User: The site on this NlpC/P60 domain-containing protein from Bacteroidota mixes greasy side chains with arginines, serines and loop backbone, so a binder has to cover nonpolar surface while satisfying polar groups.

The target: MGTSNNSDISIHNGITMNPVDRVKDKEAAKINPTEGNTLQKKYASMLGVLPNMLHNFSLYQFIDEWYGVRYRYGGTDKSGIDCSAFVQRLYEQVFGTDVVRTAFEQFQSVDLMKNINNLREGDLVFFRIHRKRISHVGIYLVNNFFVHASLSQGVMISNLNEDYWQRFFAGAGRVMHDNG

The starting minibinder: MTPEERDNLIQDLASILEDTYGEEFFDYSPSELVELARGLDDGGSPLINEEVAEAAVAEFIRRRRARRR

Predicted complex (target, then binder):
């Protein structure tokens, strides 16, 4: 029965749950190590979500491996990487997909969204920082967070609701599936 | 920020300025380029202060003048 909270505890109502049943509940919780994954807990905390909402382990393993790698204009590896090369490395490693080299070309290559409320993990977010063409790109995660190679801080996670990113936001798009 | 990190930032900024504004180089005054360079700071850190932005614009101008066509 048991609602009232009895939780109580249990207690002076003659209906005491069997202790064995409670032990099993605790033991079962210990048996599921995937939820105890340190990596999921780290990034779930950072992203403001529960660990079980982070489904793509390879993605967060990649992000963790690259986190903090310095920016380098034209860079393509861990000695320094630029924003669109970081997209290339992530897509190649995590999604098995080749993406074009520059942020502007990436912008031209995606299926641009009409409604940013449809953003999903892996979608590209684009920014036009101080002029005409797309000059920065990141990869959307969840809860308005995206991962990117920041000019001043290297590979990091930022939020679309920050004033800087809202000011320069230029669109979002999904890497195209080849439907023929 | 170490002197090496500062120099790396200056060089990257100059490269970004050249890629972004190189074809429009003569449309901007040096002070406008400094303000544009300061606006490229994307981390919320004061890493791109006036001194860094001025150094990056000076390097951008130096590169443009060295590239004669």
């Amino acid at each position: 029965m048991g609602t009232s909270n009895n939780s109580d505890i249990s207690i002076h109502n003659g209906i005491t749950m069997n202790p064995v049943d409670r032990v099993k509940d605790k033991e079962a919780a210990k048996i599921n190590p995937t939820e105890g994954n340190t990596l999921q807990k780290k990034y779930a905390s950072m992203l403001g979500v529960l660990p079980n909402m982070l489904h793509n382990f390879s993605l967060y393993q990649f992000i963790d491996e690259w986190y903090g790698v310095r920016y380098r204009y034209g860079g393509t590896d861990k000695s320094g990487i630029d924003c669109s090369a970081f997209v290339q490395r992530l897509y190649e490693q995590v999604f098995g997909t080749d993406v074009v080299r520059t942020a502007f070309e990436q912008f031209q290559s995606v299926d641009l969204m009409k409604n940013i409320n449809n953003l999903r993990e892996g979608d590209l977010v684009f920014f036009r920082i101080h002029r005409k063409r797309i000059s920065h790109v990141g990869i959307y995660l969840v809860n308005n967070f995206f991962v990117h190679a920041s000019l001043s801080q290297g590979v990091m996670i930022s939020n679309l609701n920050e004033d800087y990113w809202q000011r320069f936001f230029a669109g979002a798009g999904r890497v195209m599936h080849d439907n023929g | 920020m170490t002197p090496e990190e500062r120099d790396n930032l200056i060089q990257d900024l100059a490269s970004i300025l050249e890629d972004t504004y190189g074809e429009e180089f003569f449309d901007y005054s040096p002070s406008e380029l400094v303000e544009l360079a300061r606006g490229l700071d994307d981390g919320g850190s004061p890493l791109i202060n006036e001194e860094v932005a001025e150094a990056a614009v000076a390097e951008f101008i130096r590169r443009r003048r060295a590239r004669r066509r």

How are its mutants judged?

Reply: Each is compared with the reference, the best design so far. The structures are predictions, and every binding verdict is computed from them rather than measured. Residues mentioned here with numbers of 70 or above are the target's; the rest are the binder's.

User: True or false: L13F+D19N+L36H would boost predicted affinity.

Reply: False; predicted affinity goes down. In the reference, L13 rests on target L151, D19 hydrogen-bonds to Y73, and L36 meets H130. The mutant cannot be placed reliably, so the cause is unclear.

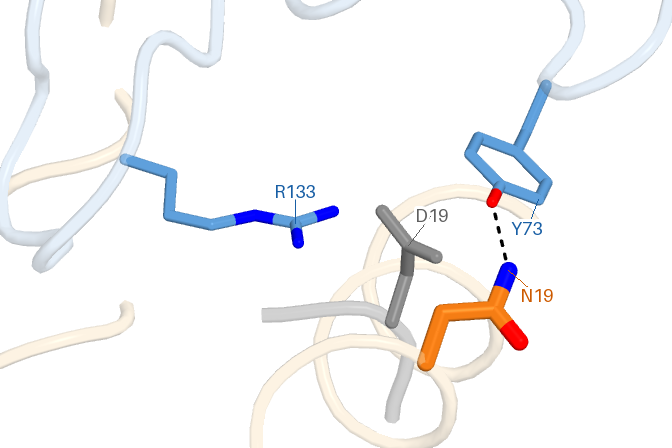
D19N near target Y73 and R133, with the old side chain gray, the new one orange and target residues blue. Only one of the repeated predictions is pictured each time, with dashes for its possible hydrogen bonds; the text follows the consensus of the predictions, so the two can differ.

User: What does D19L+L40N+D42S do to binding?

Reply: It weakens predicted binding. Binder D42 hydrogen-bonds to the target's S150–S152 loop, while L40 lies against I129. No dependable arrangement emerges, but serine may be too short for that network and asparagine too polar for that patch.

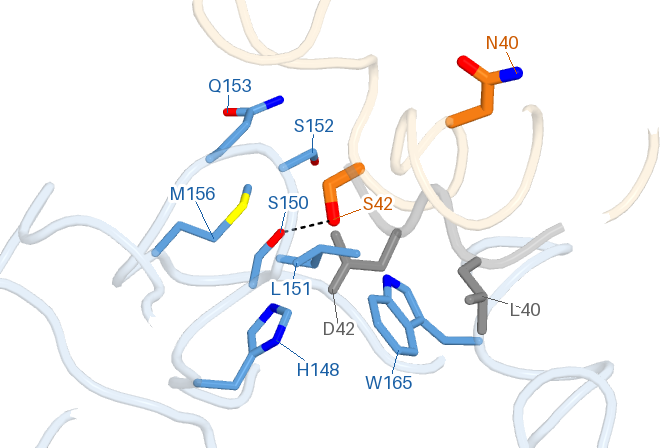
D42S and L40N by target S150, L151, S152 and W165.

User: Suppose someone swaps in D42H+G43K+I48L. Is that an upgrade?

Reply: No, a predicted downgrade. The mutant's placement is uncertain. Larger side chains may crowd the binder loop, where D42 and the G43 backbone hydrogen-bond around target S152; I48 only grazes L151.

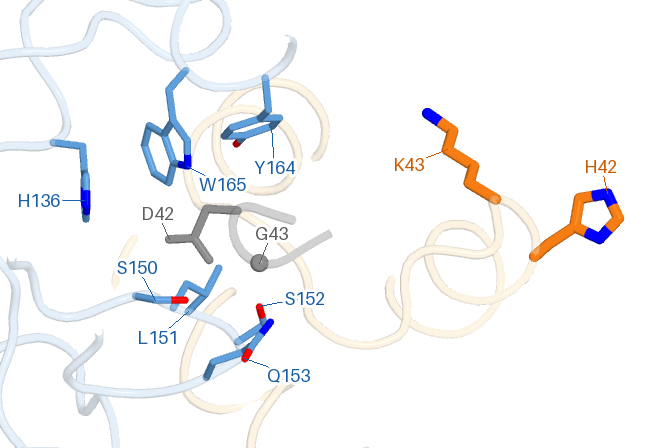
D42H and G43K overlaid on the reference pose, near target S150, S152 and Q153.

User: Is binding preserved, improved or reduced following L13I+L36A+G43S?

Reply: Greatly improved in the prediction, making this the reference. A36 keeps contact with target H130 and adds a hydrogen bond from its own backbone. S43 leans on Q153 in place of glycine's backbone bonds, and I13 eases off L151. Binder L40 now meets L151 as D42 stops packing there, and T20 and Y21 reach K132. The small alanine may let the second helix settle closer, though no change is isolated.

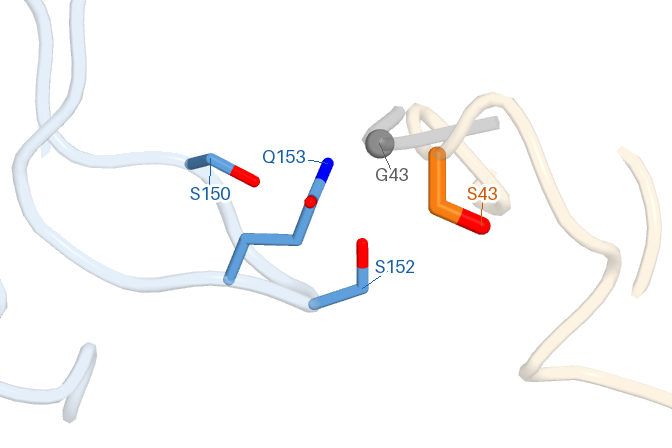
G43S beside target S150, S152 and Q153.

User: Does the S15G+Y21H+L40E+D41Y mutant lose affinity?

Reply: Yes, much of its predicted affinity is lost, and it has no trustworthy docking. Glutamate may put charge where L40 covers target H130 and L151, while glycine removes S15's side chain from Y73 and could loosen the first helix.

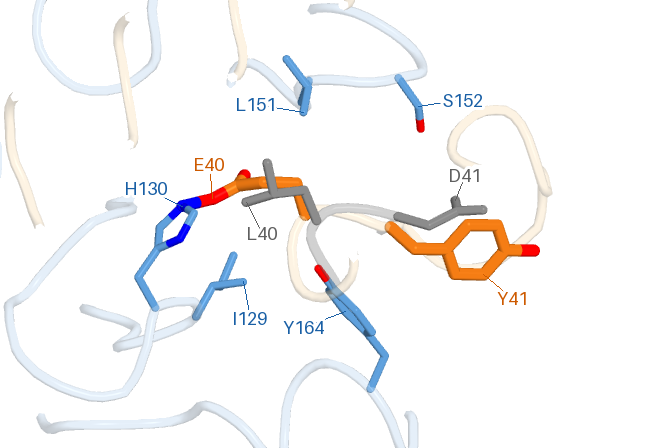
L40E and D41Y near target H130, L151, S152 and Y164.

User: If we make S15D+D19R+D41S, do we lose affinity?

Reply: Yes, computed affinity falls steeply. S15 sits against target Y73, whose ring may tolerate a neighbouring carboxylate poorly. D19 and D41 only brush the target, and with the mutant's position unresolved, the contacts explain little.

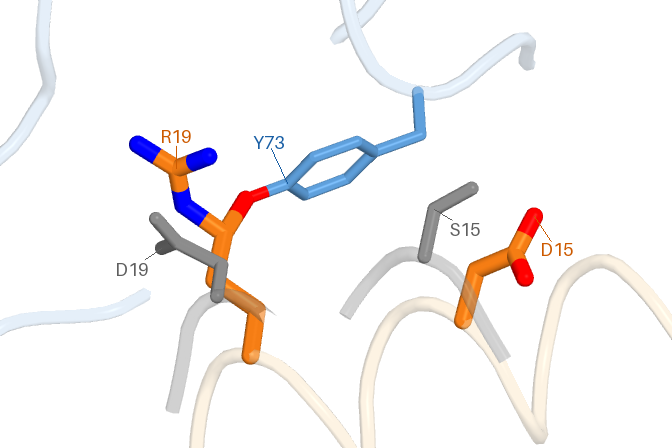
D19R and S15D around target Y73.

User: True or false: E4D+D12N+T20A+V52I would boost affinity.

Reply: True, predicted affinity goes up, and all four changes carry forward. D4 forms a salt bridge with target R70 as position 12 gives one up. N12 hydrogen-bonds to the backbone of Y71 as well as Y73, plausibly because an amide both donates and accepts. Binder N8 also gains a bond to Y71. A20 leaves K132 for H130 and bonds through its backbone to R131. I52 makes no lasting contact, while Y21's packing and A36's hydrogen bond are lost.

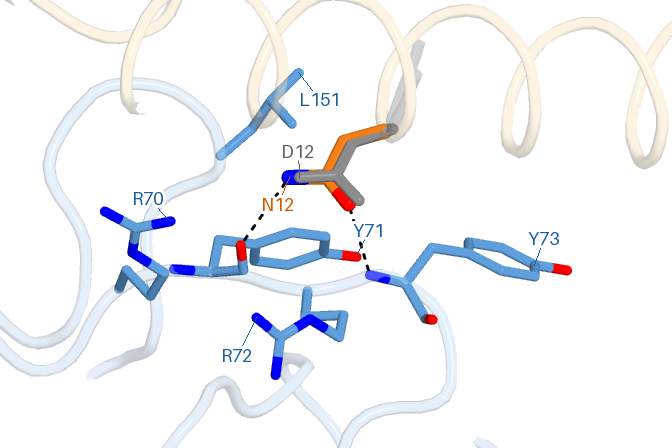
D12N along target R70, Y71, R72 and Y73.

User: What does N8S+I16L+D42I do to binding?

Reply: It sharply weakens modelled binding. I42 still fits against target S150, Y164 and W165 but makes none of aspartate's hydrogen bonds, suggesting that filling the space is insufficient. S8 loses R70 and Y71, and L16 keeps Y73 and L151 but loses H130.

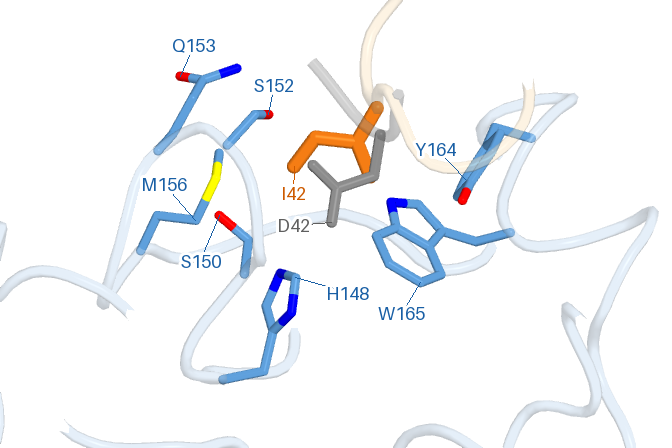
D42I among target S150, S152, Y164 and W165.

User: Would swapping in L9M+N12E+D42W be an upgrade?

Reply: No, a large predicted downgrade, with no reliable binding geometry. Tryptophan probably overfills D42's niche, and glutamate lacks the amide donor that N12 offers the target backbone. Methionine's effect on L9's contact with L151 is unknown.

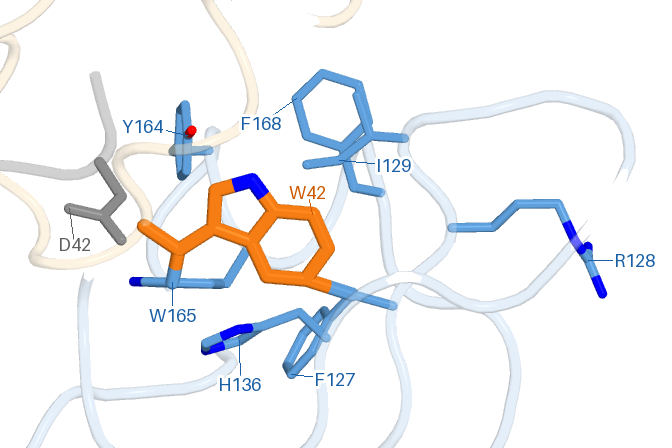
D42W near target I129, Y164, W165 and F168.

User: Is binding preserved, improved or reduced following D4P+N8Q+D41R?

Reply: Heavily reduced, by prediction. Proline cannot keep D4's salt bridge to target R70, glutamine may overreach N8's bond to Y71, and arginine replaces an aspartate bonded to S152. Where this mutant sits is uncertain.

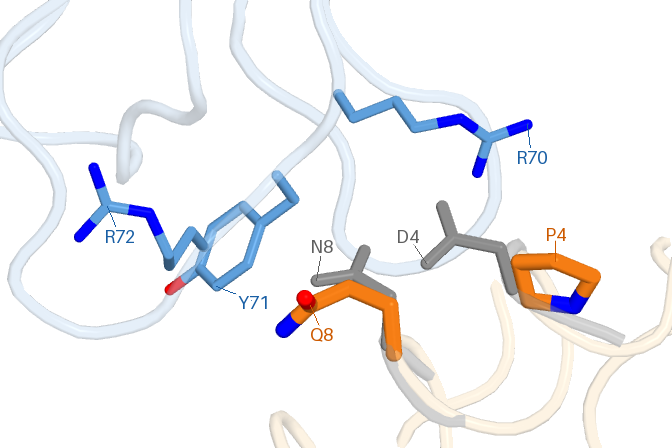
N8Q and D4P beside target R70, Y71 and R72.

User: Does the D4N+L9A+S43G mutant lose affinity?

Reply: Yes, predicted affinity drops a long way. Neutral N4 loses the bridge to target R70, short A9 no longer reaches L151, and G43 only skims Q153. Binder D42 also loses its bond to the S152 backbone, so the damage appears widespread.

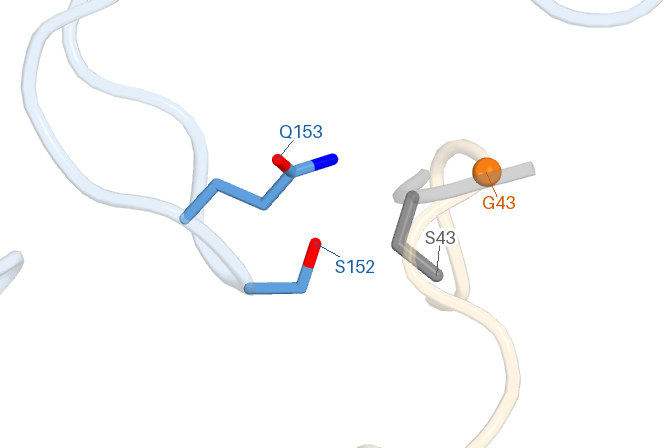
S43G next to target S152 and Q153.

User: If we make N8D+N12E+S15M+D42F, do we lose affinity?

Reply: Yes, expected affinity falls severely, and no convincing complex forms. Two amides facing the target's Y71–Y73 backbone become acids, and phenylalanine cannot reproduce D42's side-chain hydrogen bonds. Either could contribute, as could methionine's bulk beside Y73.

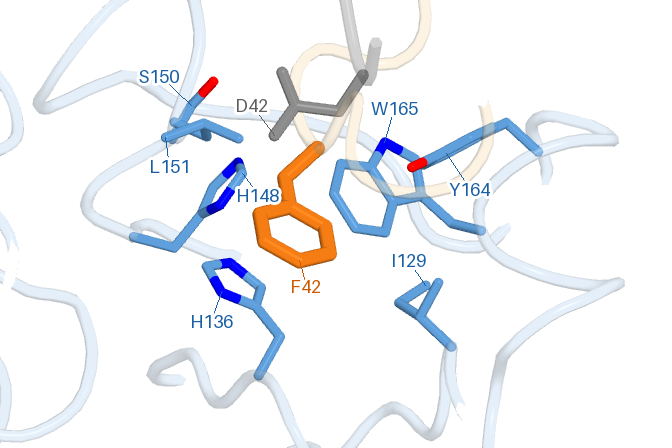
D42F among target S150, L151, Y164 and W165.

User: True or false: D19E+F25L+G39I would boost affinity.

Reply: True, computed affinity rises, and this becomes the reference. I39 keeps glycine's backbone bond to target Y164 and adds packing against I129 and H130. The longer E19 gains a hydrogen bond to Y73, while L25 stays off the interface. Nonpolar burial and better reach may both help.

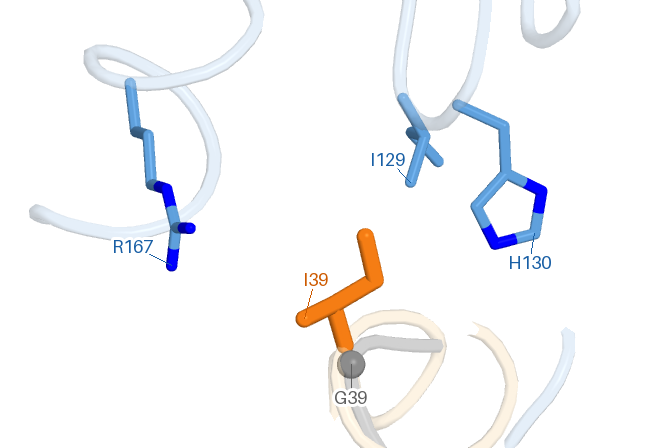
G39I by target I129, H130 and R167.

User: What does N8L+I39M+D42Q do to binding?

Reply: It greatly weakens predicted binding, leaving the fit undetermined. Leucine lacks N8's amide for bonding to target Y71, glutamine may be too long for D42's network, and flexible methionine may cover I129 less snugly.

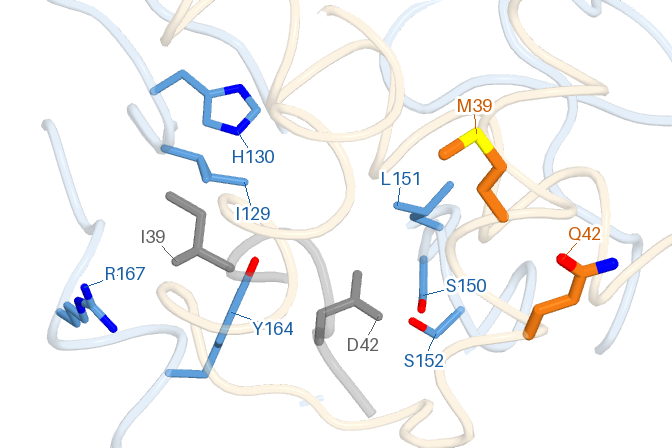
D42Q and I39M superimposed on the reference pose, near target I129, H130, S152 and Y164.

User: Suppose someone swaps in N8Y+A20V+E24D+S43G. An upgrade?

Reply: No, a steep predicted downgrade. The new contacts are unreliable, but tyrosine and valine may crowd target Y71 and R131 respectively. Shortening E24 could strain its salt bridge with R131, and glycine removes the side chain resting on Q153.

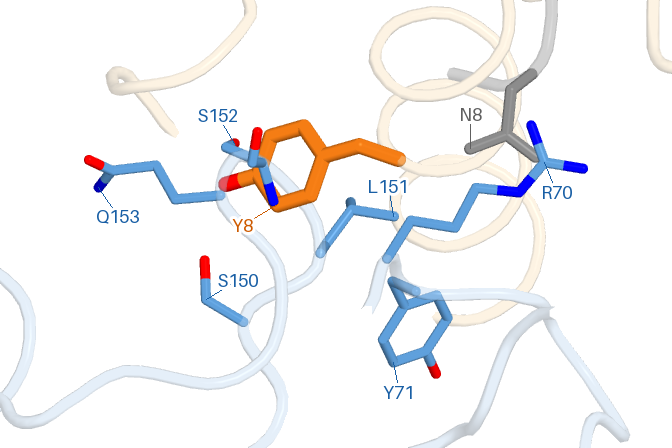
N8Y laid onto the reference pose, near target R70, Y71 and L151.

User: Is binding preserved, improved or reduced following D4F+A20L+L40I?

Reply: Strongly reduced in the prediction, with no settled placement. Phenylalanine removes the charge paired with target R70, and leucine may be too large beside R131. Isoleucine branches nearer the backbone than L40, possibly spoiling the fit against I129, H130 and L151.

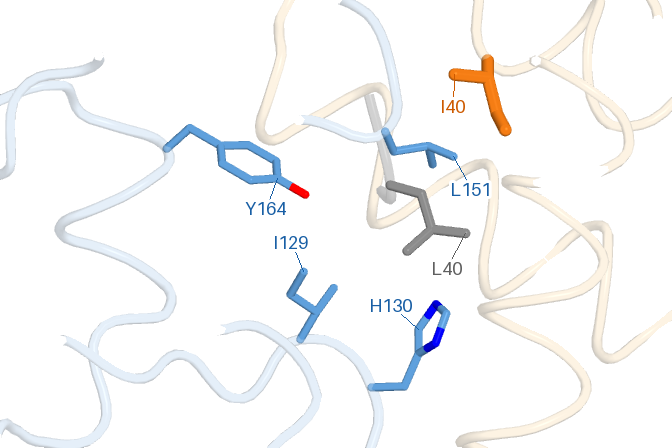
L40I overlaid on the reference pose, among target I129, H130, L151 and Y164.

User: Which design is best overall?

Reply: The one carrying E4D+D12N+L13I+D19E+T20A+F25L+L36A+G39I+G43S+V52I. It is predicted to bind far better than the start, with a confidently modelled interface.

Its sequence: MTPDERDNLIQNIASILEEAYGEELFDYSPSELVEAARILDDSGSPLINEEIAEAAVAEFIRRRRARRR

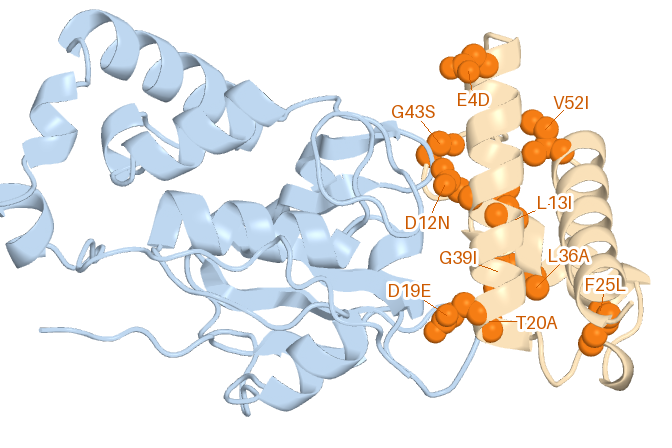
The final complex, with the target pale blue, the binder pale orange and side chains that differ from the start as orange spheres.

User: What does this target want from a binder?

Reply: The predictions favor aspartate at binder position 42, hydrogen-bonded to the target's S150–S152 loop, with serine at 43 against Q153. Along the first helix, they favor aspartate at 4 for R70, asparagines at 8 and 12 for the Y71–Y73 backbone, and glutamate at 19 for Y73. Aliphatic L9, I16, I39 and L40 cover target L151, I129 and H130, while alanines at 20 and 36 offer their backbones to R131 and H130.

They disfavor replacing D42 or N8, polar residues at 40, bulkier nonpolar ones at 20, and glycine at 43. Because the changes always come in groups, each of these preferences remains an inference.